A tyrosine on one of the target's helices, surrounded by hydrophobic binder side chains, is the landmark of this site. The target is a Tyr recombinase domain-containing protein from Pseudomonadota, and the binder is a 63-residue helical miniprotein. All structures and effects described here come from modelling, and none has been checked by experiment.

Target sequence: MSQARVLNPQELRRVLDHVATRRHSARNRAMLLLTHYAGMRVGEVAALRINDVLNSDNTIKDEVRLLPEQTKGKHARTVYLNERMRKEISQYLRVLRIRDASKPLFYTQKQAGFSANSLAQYFFYLYRACSLDGASSHSGRRSFLTALANKGTAIHILKSLAGHRNISTTASYLYSSPTQLKAAVELV

Starting binder: MKKYTEEEIAKMSPSEQIEVFLQEEDEDDRSDGLEAFIRNATDESMRRFLRFFDGEDADRRRR

Here is the predicted structure of the unmutated complex.
Amino acid sequence: MSQARVLNPQELRRVLDHVATRRHSARNRAMLLLTHYAGMRVGEVAALRINDVLNSDNTIKDEVRLLPEQTKGKHARTVYLNERMRKEISQYLRVLRIRDASKPLFYTQKQAGFSANSLAQYFFYLYRACSLDGASSHSGRRSFLTALANKGTAIHILKSLAGHRNISTTASYLYSSPTQLKAAVELV
Amino acid sequence: MKKYTEEEIAKMSPSEQIEVFLQEEDEDDRSDGLEAFIRNATDESMRRFLRFFDGEDADRRRR
């Protein structure tokens, strides 16, 4: 019944300030911001591996291809990382001791990846600790799409960034290029 | 929840299409079943989960 709350920039900053007071702040900040800056679902964040975000020259990718087993709908999709998000991932990787790029990008003290459920619970408790009633693990993705919609982003671009497949063969002649999608995510 | 056909959506204004899109995303998000967990959360269960998630050093705050 209730929908996930959208956060404004001041509310997001409040959450980030709270994260900065706790252990694993670079890891937790990056996970949170992937939902807000790239529109990712928490299960997708949990499924990322280090090599999913790194180019061969060890720079951060601007396009991350998620495999079907990494997505909710079991279809591959592309996530677009804007400059702000790439900087956040780079800062996290500086504190990360990379030994094996096939390992999870985000992992616990026990060296295991997170489950989607544990990340969803973490985000719920995080927002509650910041007095953001109604916020949940879906608030970042909803805030991302809402912010872009409010800036006049065309619906076909929003659908592409959300990972919706364009399966209509009769009603839509609109094309979303990677260039357009990369430009759109820079607006958040 | 009301779903619209492609033909119905095509007749909408751009702003109406965006409203429908955001509503559909909202409905999809709710399908994760978090309501039962939220209904049963307590301050103690929250503190226990956060200690596990952040590790033991969250309690030490020393230096």
């Amino acid at each position: 019944m209730s929908q996930a709350r959208v956060l404004n920039p001041q509310e997001l900053r409040r959450v980030l300030d709270h994260v900065a007071t706790r252990r694993h702040s670079a890891r937790n900040r990056a996970m949170l911001l992937l939902t807000h800056y790239a529109g990712m679902r928490v299960g997708e964040v949990a499924a990322l591996r280090i090599n999913d975000v790194l180019n061969s020259d060890n720079t951060i990718k601007d396009e991350v291809r998620l495999l079907p087993e990494q997505t909710k709908g079991k279809h591959a999709r592309t996530v677009y990382l804007n400059e702000r998000m790439r900087k956040e991932i780079s800062q996290y990787l500086r504190v990360l001791r990379i030994r094996d790029a096939s390992k999870p990008l985000f992992y616990t003290q026990k060296q295991a990846g997170f489950s989607a459920n544990s990340l969803a619970q973490y985000f719920f408790y995080l927002y509650r600790a910041c007095s953001l009633d109604g916020a949940s693990s879906h608030s970042g993705r909803r805030s991302f799409l809402t912010a872009l919609a409010n800036k006049g982003t065309a619906i076909h671009i929003l659908k592409s960034l959300a990972g919706h497949r364009n399966i209509s063969t009769t009603a839509s002649y609109l094309y979303s290029s990677p260039t357009q999608l990369k430009a759109a995510v820079e607006l958040v | 929840m009301k779903k619209y056909t492609e033909e119905e959506i095509a007749k909408m204004s751009p702003s109406e299409q965006i409203e429908v899109f955001l509503q559909e995303e909202d409905e999809d998000d709710r399908s994760d079943g978090l309501e039962a967990f939220i209904r049963n959360a307590t301050d103690e269960s929250m503190r226990r989960f956060l200690r596990f998630f952040d590790g033991e050093d969250a309690d030490r705050r020393r230096r």

That tyrosine is the target's Tyr125, which lies with Tyr122 and Phe124 against binder helices 3 and 4. Binder helix 2 brings acidic residues to the target's Arg41, Lys72, Arg141 and Arg142. Each variant changes the incumbent, the best binder so far, and replaces it only if computed to be better.

T42S, in the loop after binder helix 3, leaves computed binding about level. Thr42 has no steady partner, and serine only grazes the target's Arg128. Binder Ser31 and Asp32 let go of the target's Lys72 at no net cost.

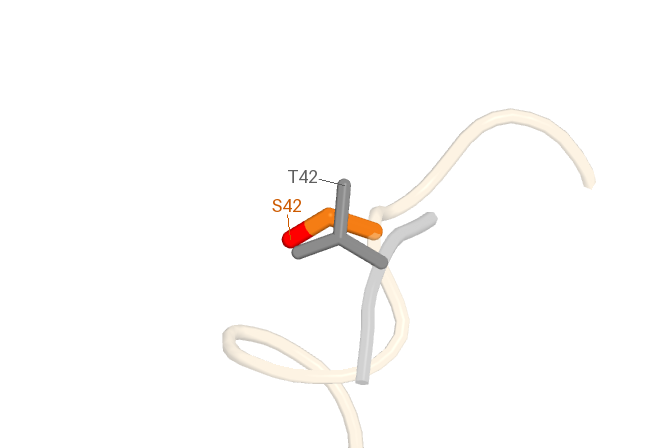
T42S, with no target residue near enough to draw; close-ups show old side chains in gray, new ones in orange and target residues in blue. Each close-up shows one of several predicted models, with close polar atoms joined by dashes; only those that persist from model to model count as bonds in the text.

F37E, in helix 3, is also computed to be neutral. Phenylalanine rests against the target's Gln121, Phe124 and Tyr125, whereas glutamate just brushes Asn117. New salt bridges from binder Asp29 to the target's Arg41 and Arg141 may offset the lost packing.

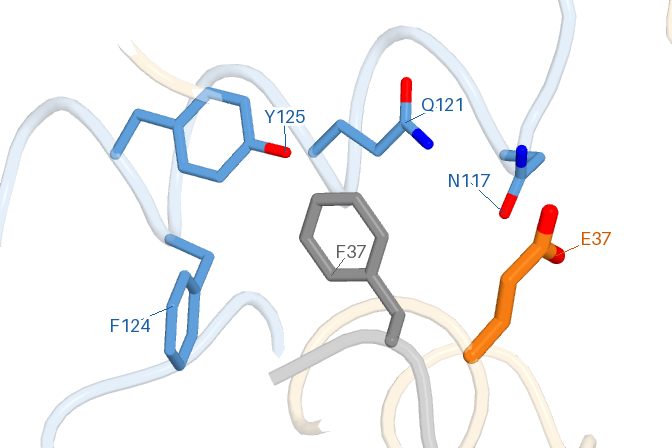
F37E beside target Asn117, Gln121, Phe124 and Tyr125.

With E6D in helix 1 and Q17G in helix 2, predicted binding is weaker. Glu6 touches the target's Ser168 and Gln17 skims Ile155, but the variant cannot be placed reliably. Glycine may loosen the helix, though neither change is isolated.

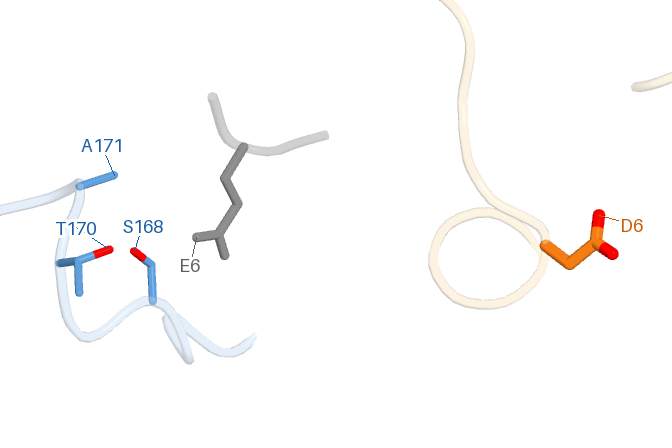
E6D, overlaid on the incumbent's pose, near target Ser168, Thr170 and Ala171.

The pair E25R and F53D is computed to be unfavorable, with no dependable pose. Glu25, in helix 2, pairs with the target's Arg141, which arginine would repel. Phe53, in helix 4, nestles among the target's Phe114, Leu119 and Tyr122, a poor setting for a charge. Either change could be responsible.

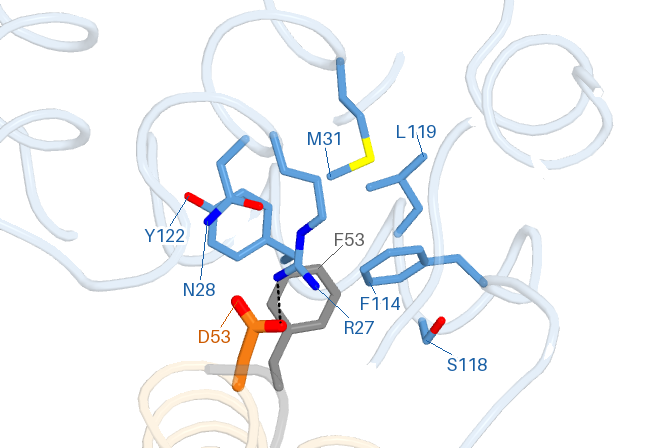
F53D among target Met31, Phe114, Leu119 and Tyr122.

Computed binding goes down with Q17V, and the pose becomes uncertain. Gln17's faint contact with the target's Ile155 hardly explains this. Valine, like glycine, suits a helix less well than glutamine, which may matter more.

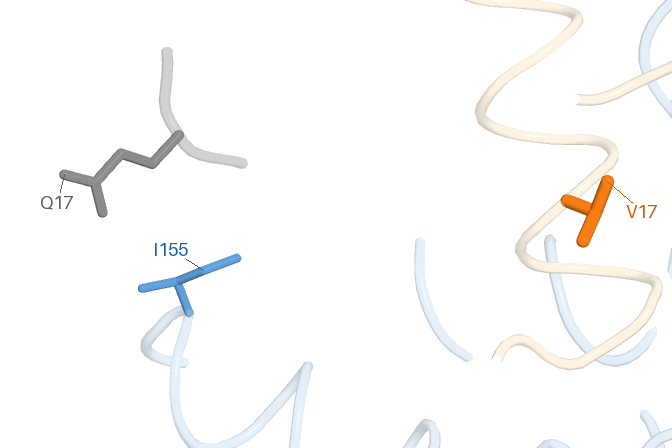
Q17V, overlaid on the incumbent's pose, next to target Ile155.

R30E with D32Y, both in helix 2, is inferior by the score and has no settled placement. In the incumbent, Arg30 touches the target's Ser2, while Asp32 pairs with Lys72 and meets His138. Earlier variants lose those Asp32 contacts harmlessly, so tyrosine's bulk or the charge reversal at 30 may be the cause.

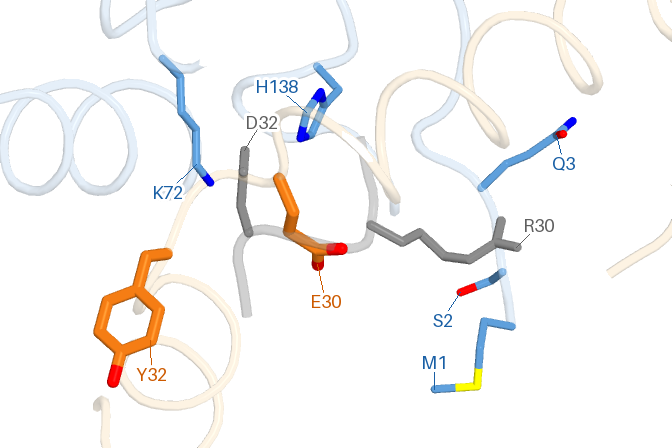
R30E and D32Y near target Ser2, Gln3, Lys72 and His138.

S31L, also in helix 2, weakens predicted binding and leaves the pose unresolved. Leucine cannot make serine's hydrogen bond to the target's Lys72. Since the T42S variant manages without that bond, a bulky nonpolar group in polar surroundings is the likelier problem.

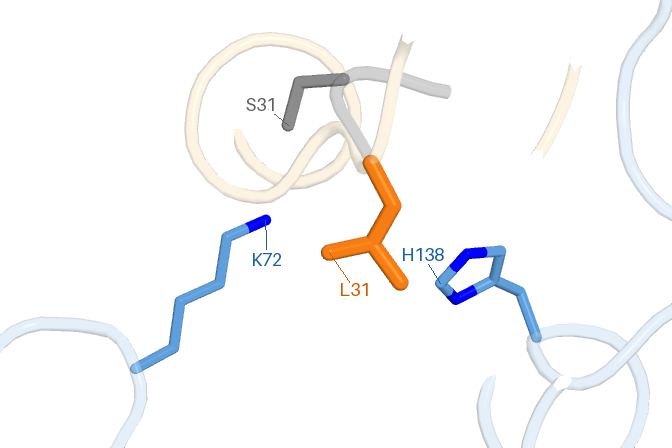
S31L, overlaid on the incumbent's pose, by target Lys72 and His138.

E25D makes little difference to computed binding. Glutamate pairs with the target's Arg141, touches Leu145 and hydrogen-bonds to His164. In a shifted pose, the shorter aspartate bridges Arg41 and Arg141, suggesting that charge matters more here than reach.

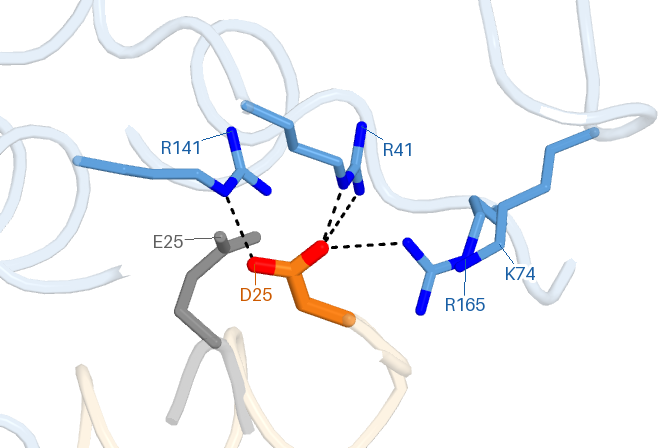
E25D, with the old binder overlaid on the new pose, near target Arg41 and Arg141.

Predicted binding is weaker with E25F, for which no trustworthy pose emerges. Phenylalanine can form no salt bridge with the target's Arg141, consistent with this position needing an acid.

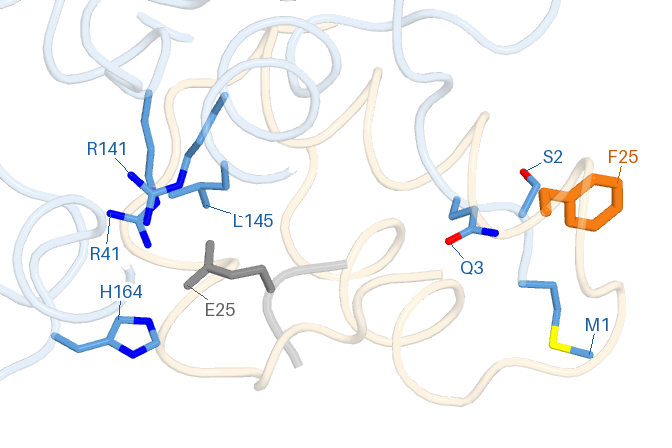
E25F, overlaid on the incumbent's pose, among target Arg41, Arg141, Leu145 and His164.

D26E, in helix 2, is computed to be favorable and becomes the incumbent. Aspartate touches the target's Gln3 and pairs with Arg142. Glutamate keeps the salt bridge, hydrogen-bonds to the Ala4 backbone and leans against His138, probably thanks to its extra methylene. Binder Ile18 also gains contact with the target's Leu145 and Leu158.

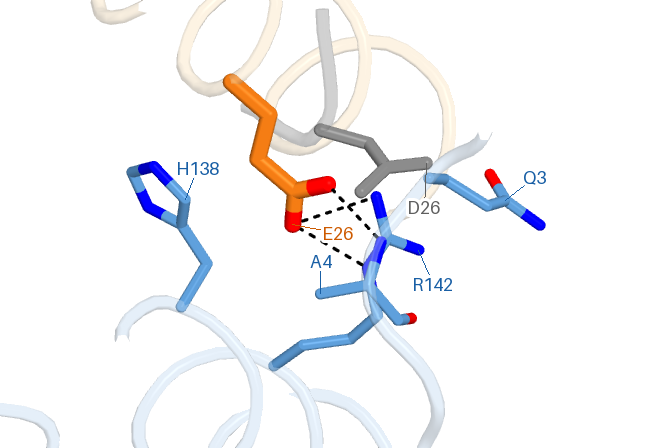
D26E, with the old binder overlaid on the new pose, beside target Gln3, Ala4, His138 and Arg142.

Q17F combined with E26R lowers computed binding, and the model cannot seat the binder with confidence. Phenylalanine replaces a glutamine now resting on the target's Ile155, while arginine replaces the acid paired with Arg142. This variant cannot separate their effects.

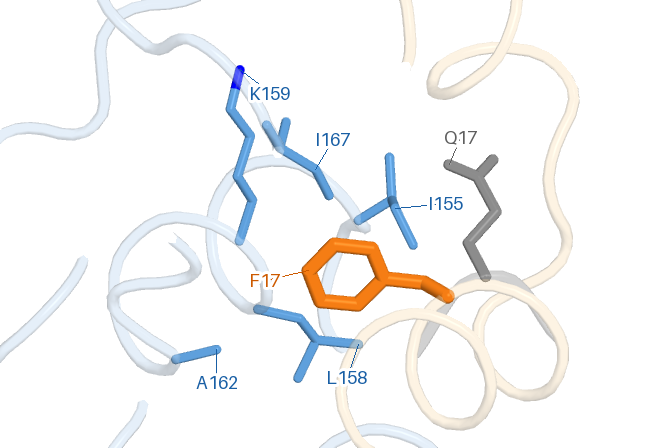
Q17F near target Ile155, Leu158, Lys159 and Ala162.

E26R alone is inferior by the score, again without a reliable pose. It needs no help from Q17F to do harm, presumably because it sets a positive charge against the target's Arg142.

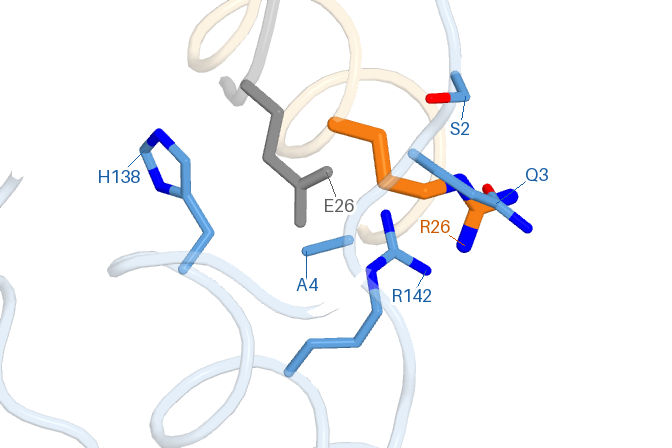
E26R, overlaid on the incumbent's pose, facing target Ala4, His138 and Arg142.

For P14A, early in helix 2, predicted binding is essentially unchanged. Proline and alanine both touch the target's Ile155, so the ring seems dispensable. The incumbent keeps Pro14.

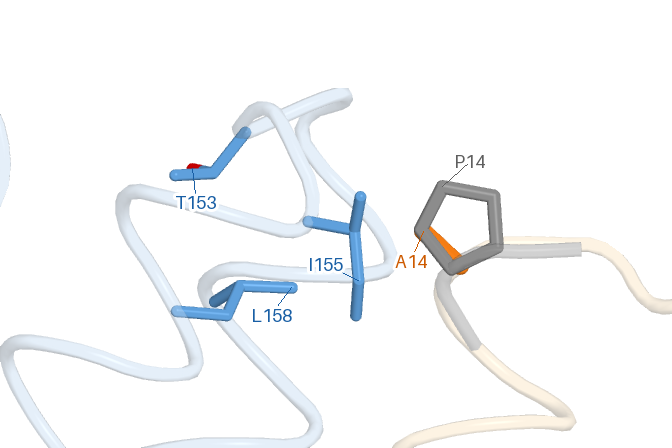
P14A near target Thr153, Ile155 and Leu158.

Computed binding goes up sharply with D54N, in helix 4, and the change is carried forward. Aspartate has a salt bridge to the target's Arg22 and a backbone hydrogen bond with His24. Asparagine trades these for a hydrogen bond to Asn28, while binder Glu56 gains one to the target's Arg23 backbone. An amide can both donate and accept hydrogen bonds and costs less to bury than a carboxylate, which may explain the gain.

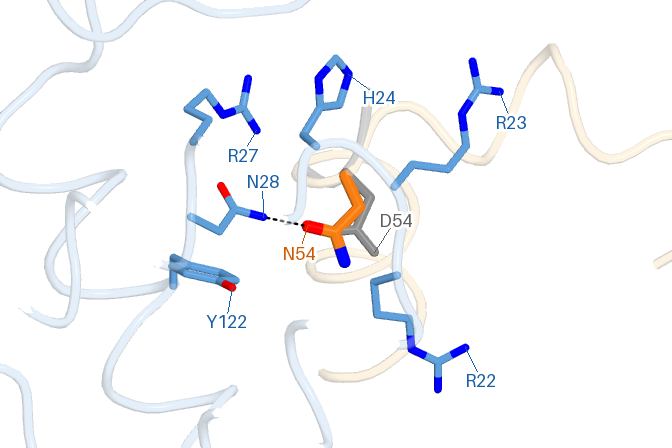
D54N among target Arg22, Arg23, His24 and Asn28.

E26K is computed to be strongly unfavorable. Glutamate's links to the target's Ala4, His138 and Arg142 give way to a touch on Gln3, and binder Pro14, Gln17 and Ile18 lift off the target's Ile155. As with arginine, repulsion from Arg142 is the likely cause.

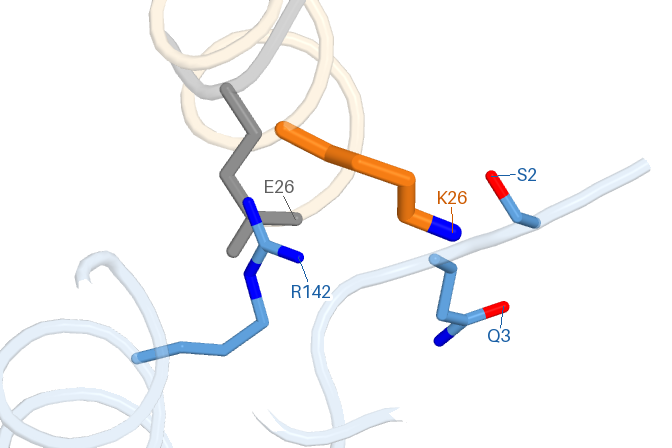
E26K, with the old binder overlaid on the new pose, near target Ser2, Gln3 and Arg142.

With E19R, in helix 2, computed binding holds roughly steady. Glutamate's salt bridge to the target's Arg142 disappears, and arginine finds no lasting partner. Binder Glu26 may be enough to satisfy Arg142. The incumbent stands.

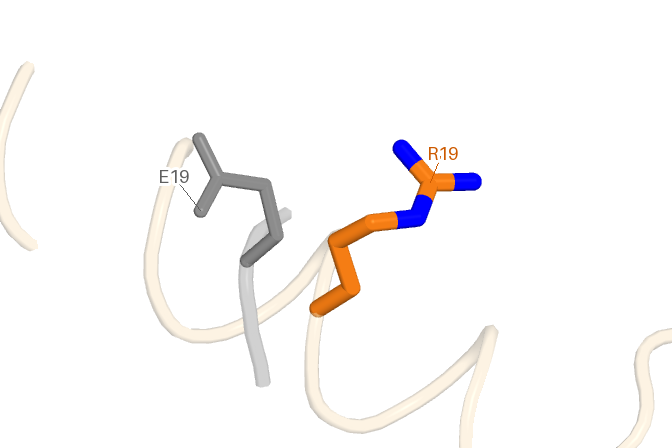
E19R, with the old binder overlaid on the new pose and no target residue near enough to draw.

I38M together with T42S gives stronger predicted binding, and both changes are kept. In helix 3, Ile38 touches the target's Phe124, while the longer, flexible methionine spreads across Gln121, Phe124 and Tyr125 and makes a backbone hydrogen bond with Arg128. Threonine and serine at 42 both just skim Arg128. T42S was neutral on the starting binder, which points to methionine, although I38M is not tested alone.

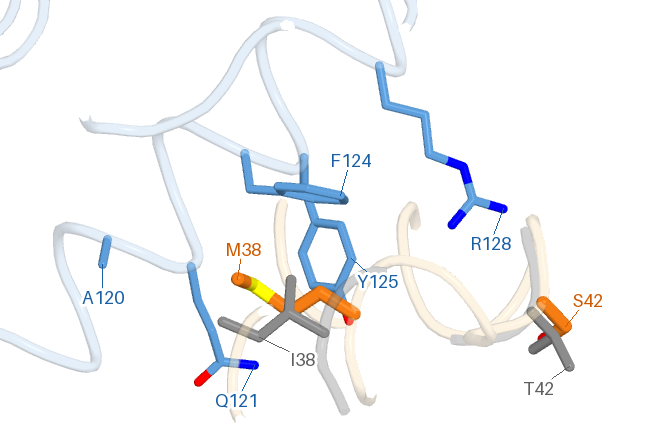
I38M and T42S near target Gln121, Phe124, Tyr125 and Arg128.

The best design overall carries D26E, I38M, T42S and D54N. Its interface is modelled with confidence, and its predicted binding is far stronger than the starting binder's.

Final binder: MKKYTEEEIAKMSPSEQIEVFLQEEEEDDRSDGLEAFMRNASDESMRRFLRFFNGEDADRRRR

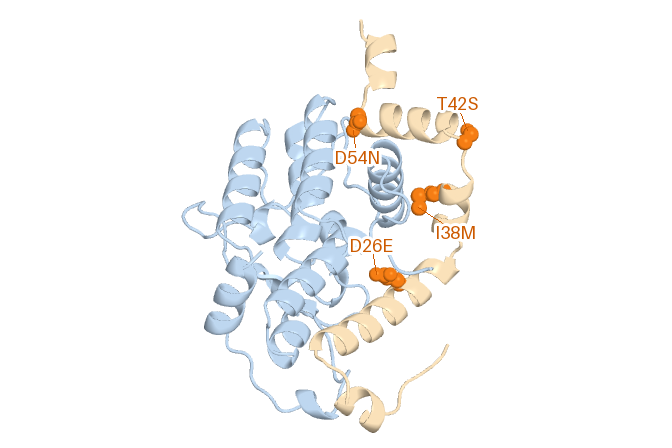
The final complex, with the target in pale blue, the binder in pale orange and side chains that differ from the start as orange spheres.

For the target's basic patch, the predictions favor acids on binder helix 2: glutamate or aspartate at 25, facing Arg41 and Arg141, and glutamate at 26, reaching Arg142 and the Ala4 backbone. At binder position 54 they prefer neutral asparagine, bonded to the target's Asn28, over aspartate.

The modelled interface also rests on hydrophobic side chains. Binder Met38, Met46, Phe49, Leu50 and Phe53 cover the target's aromatic face around Tyr122, Phe124 and Tyr125, while binder Ile18 and Leu22 meet the target's Leu145. Of these positions, only 38 and 53 are varied, and neither alone. Binder positions 14, 19, 37 and 42 tolerate the changes tried.

The predictions argue against a positive charge at binder position 26, phenylalanine at 25, leucine at 31 and valine at 17. Arginine at 25, aspartate at 53 and glycine at 17 are also suspect, though each appears only alongside another change.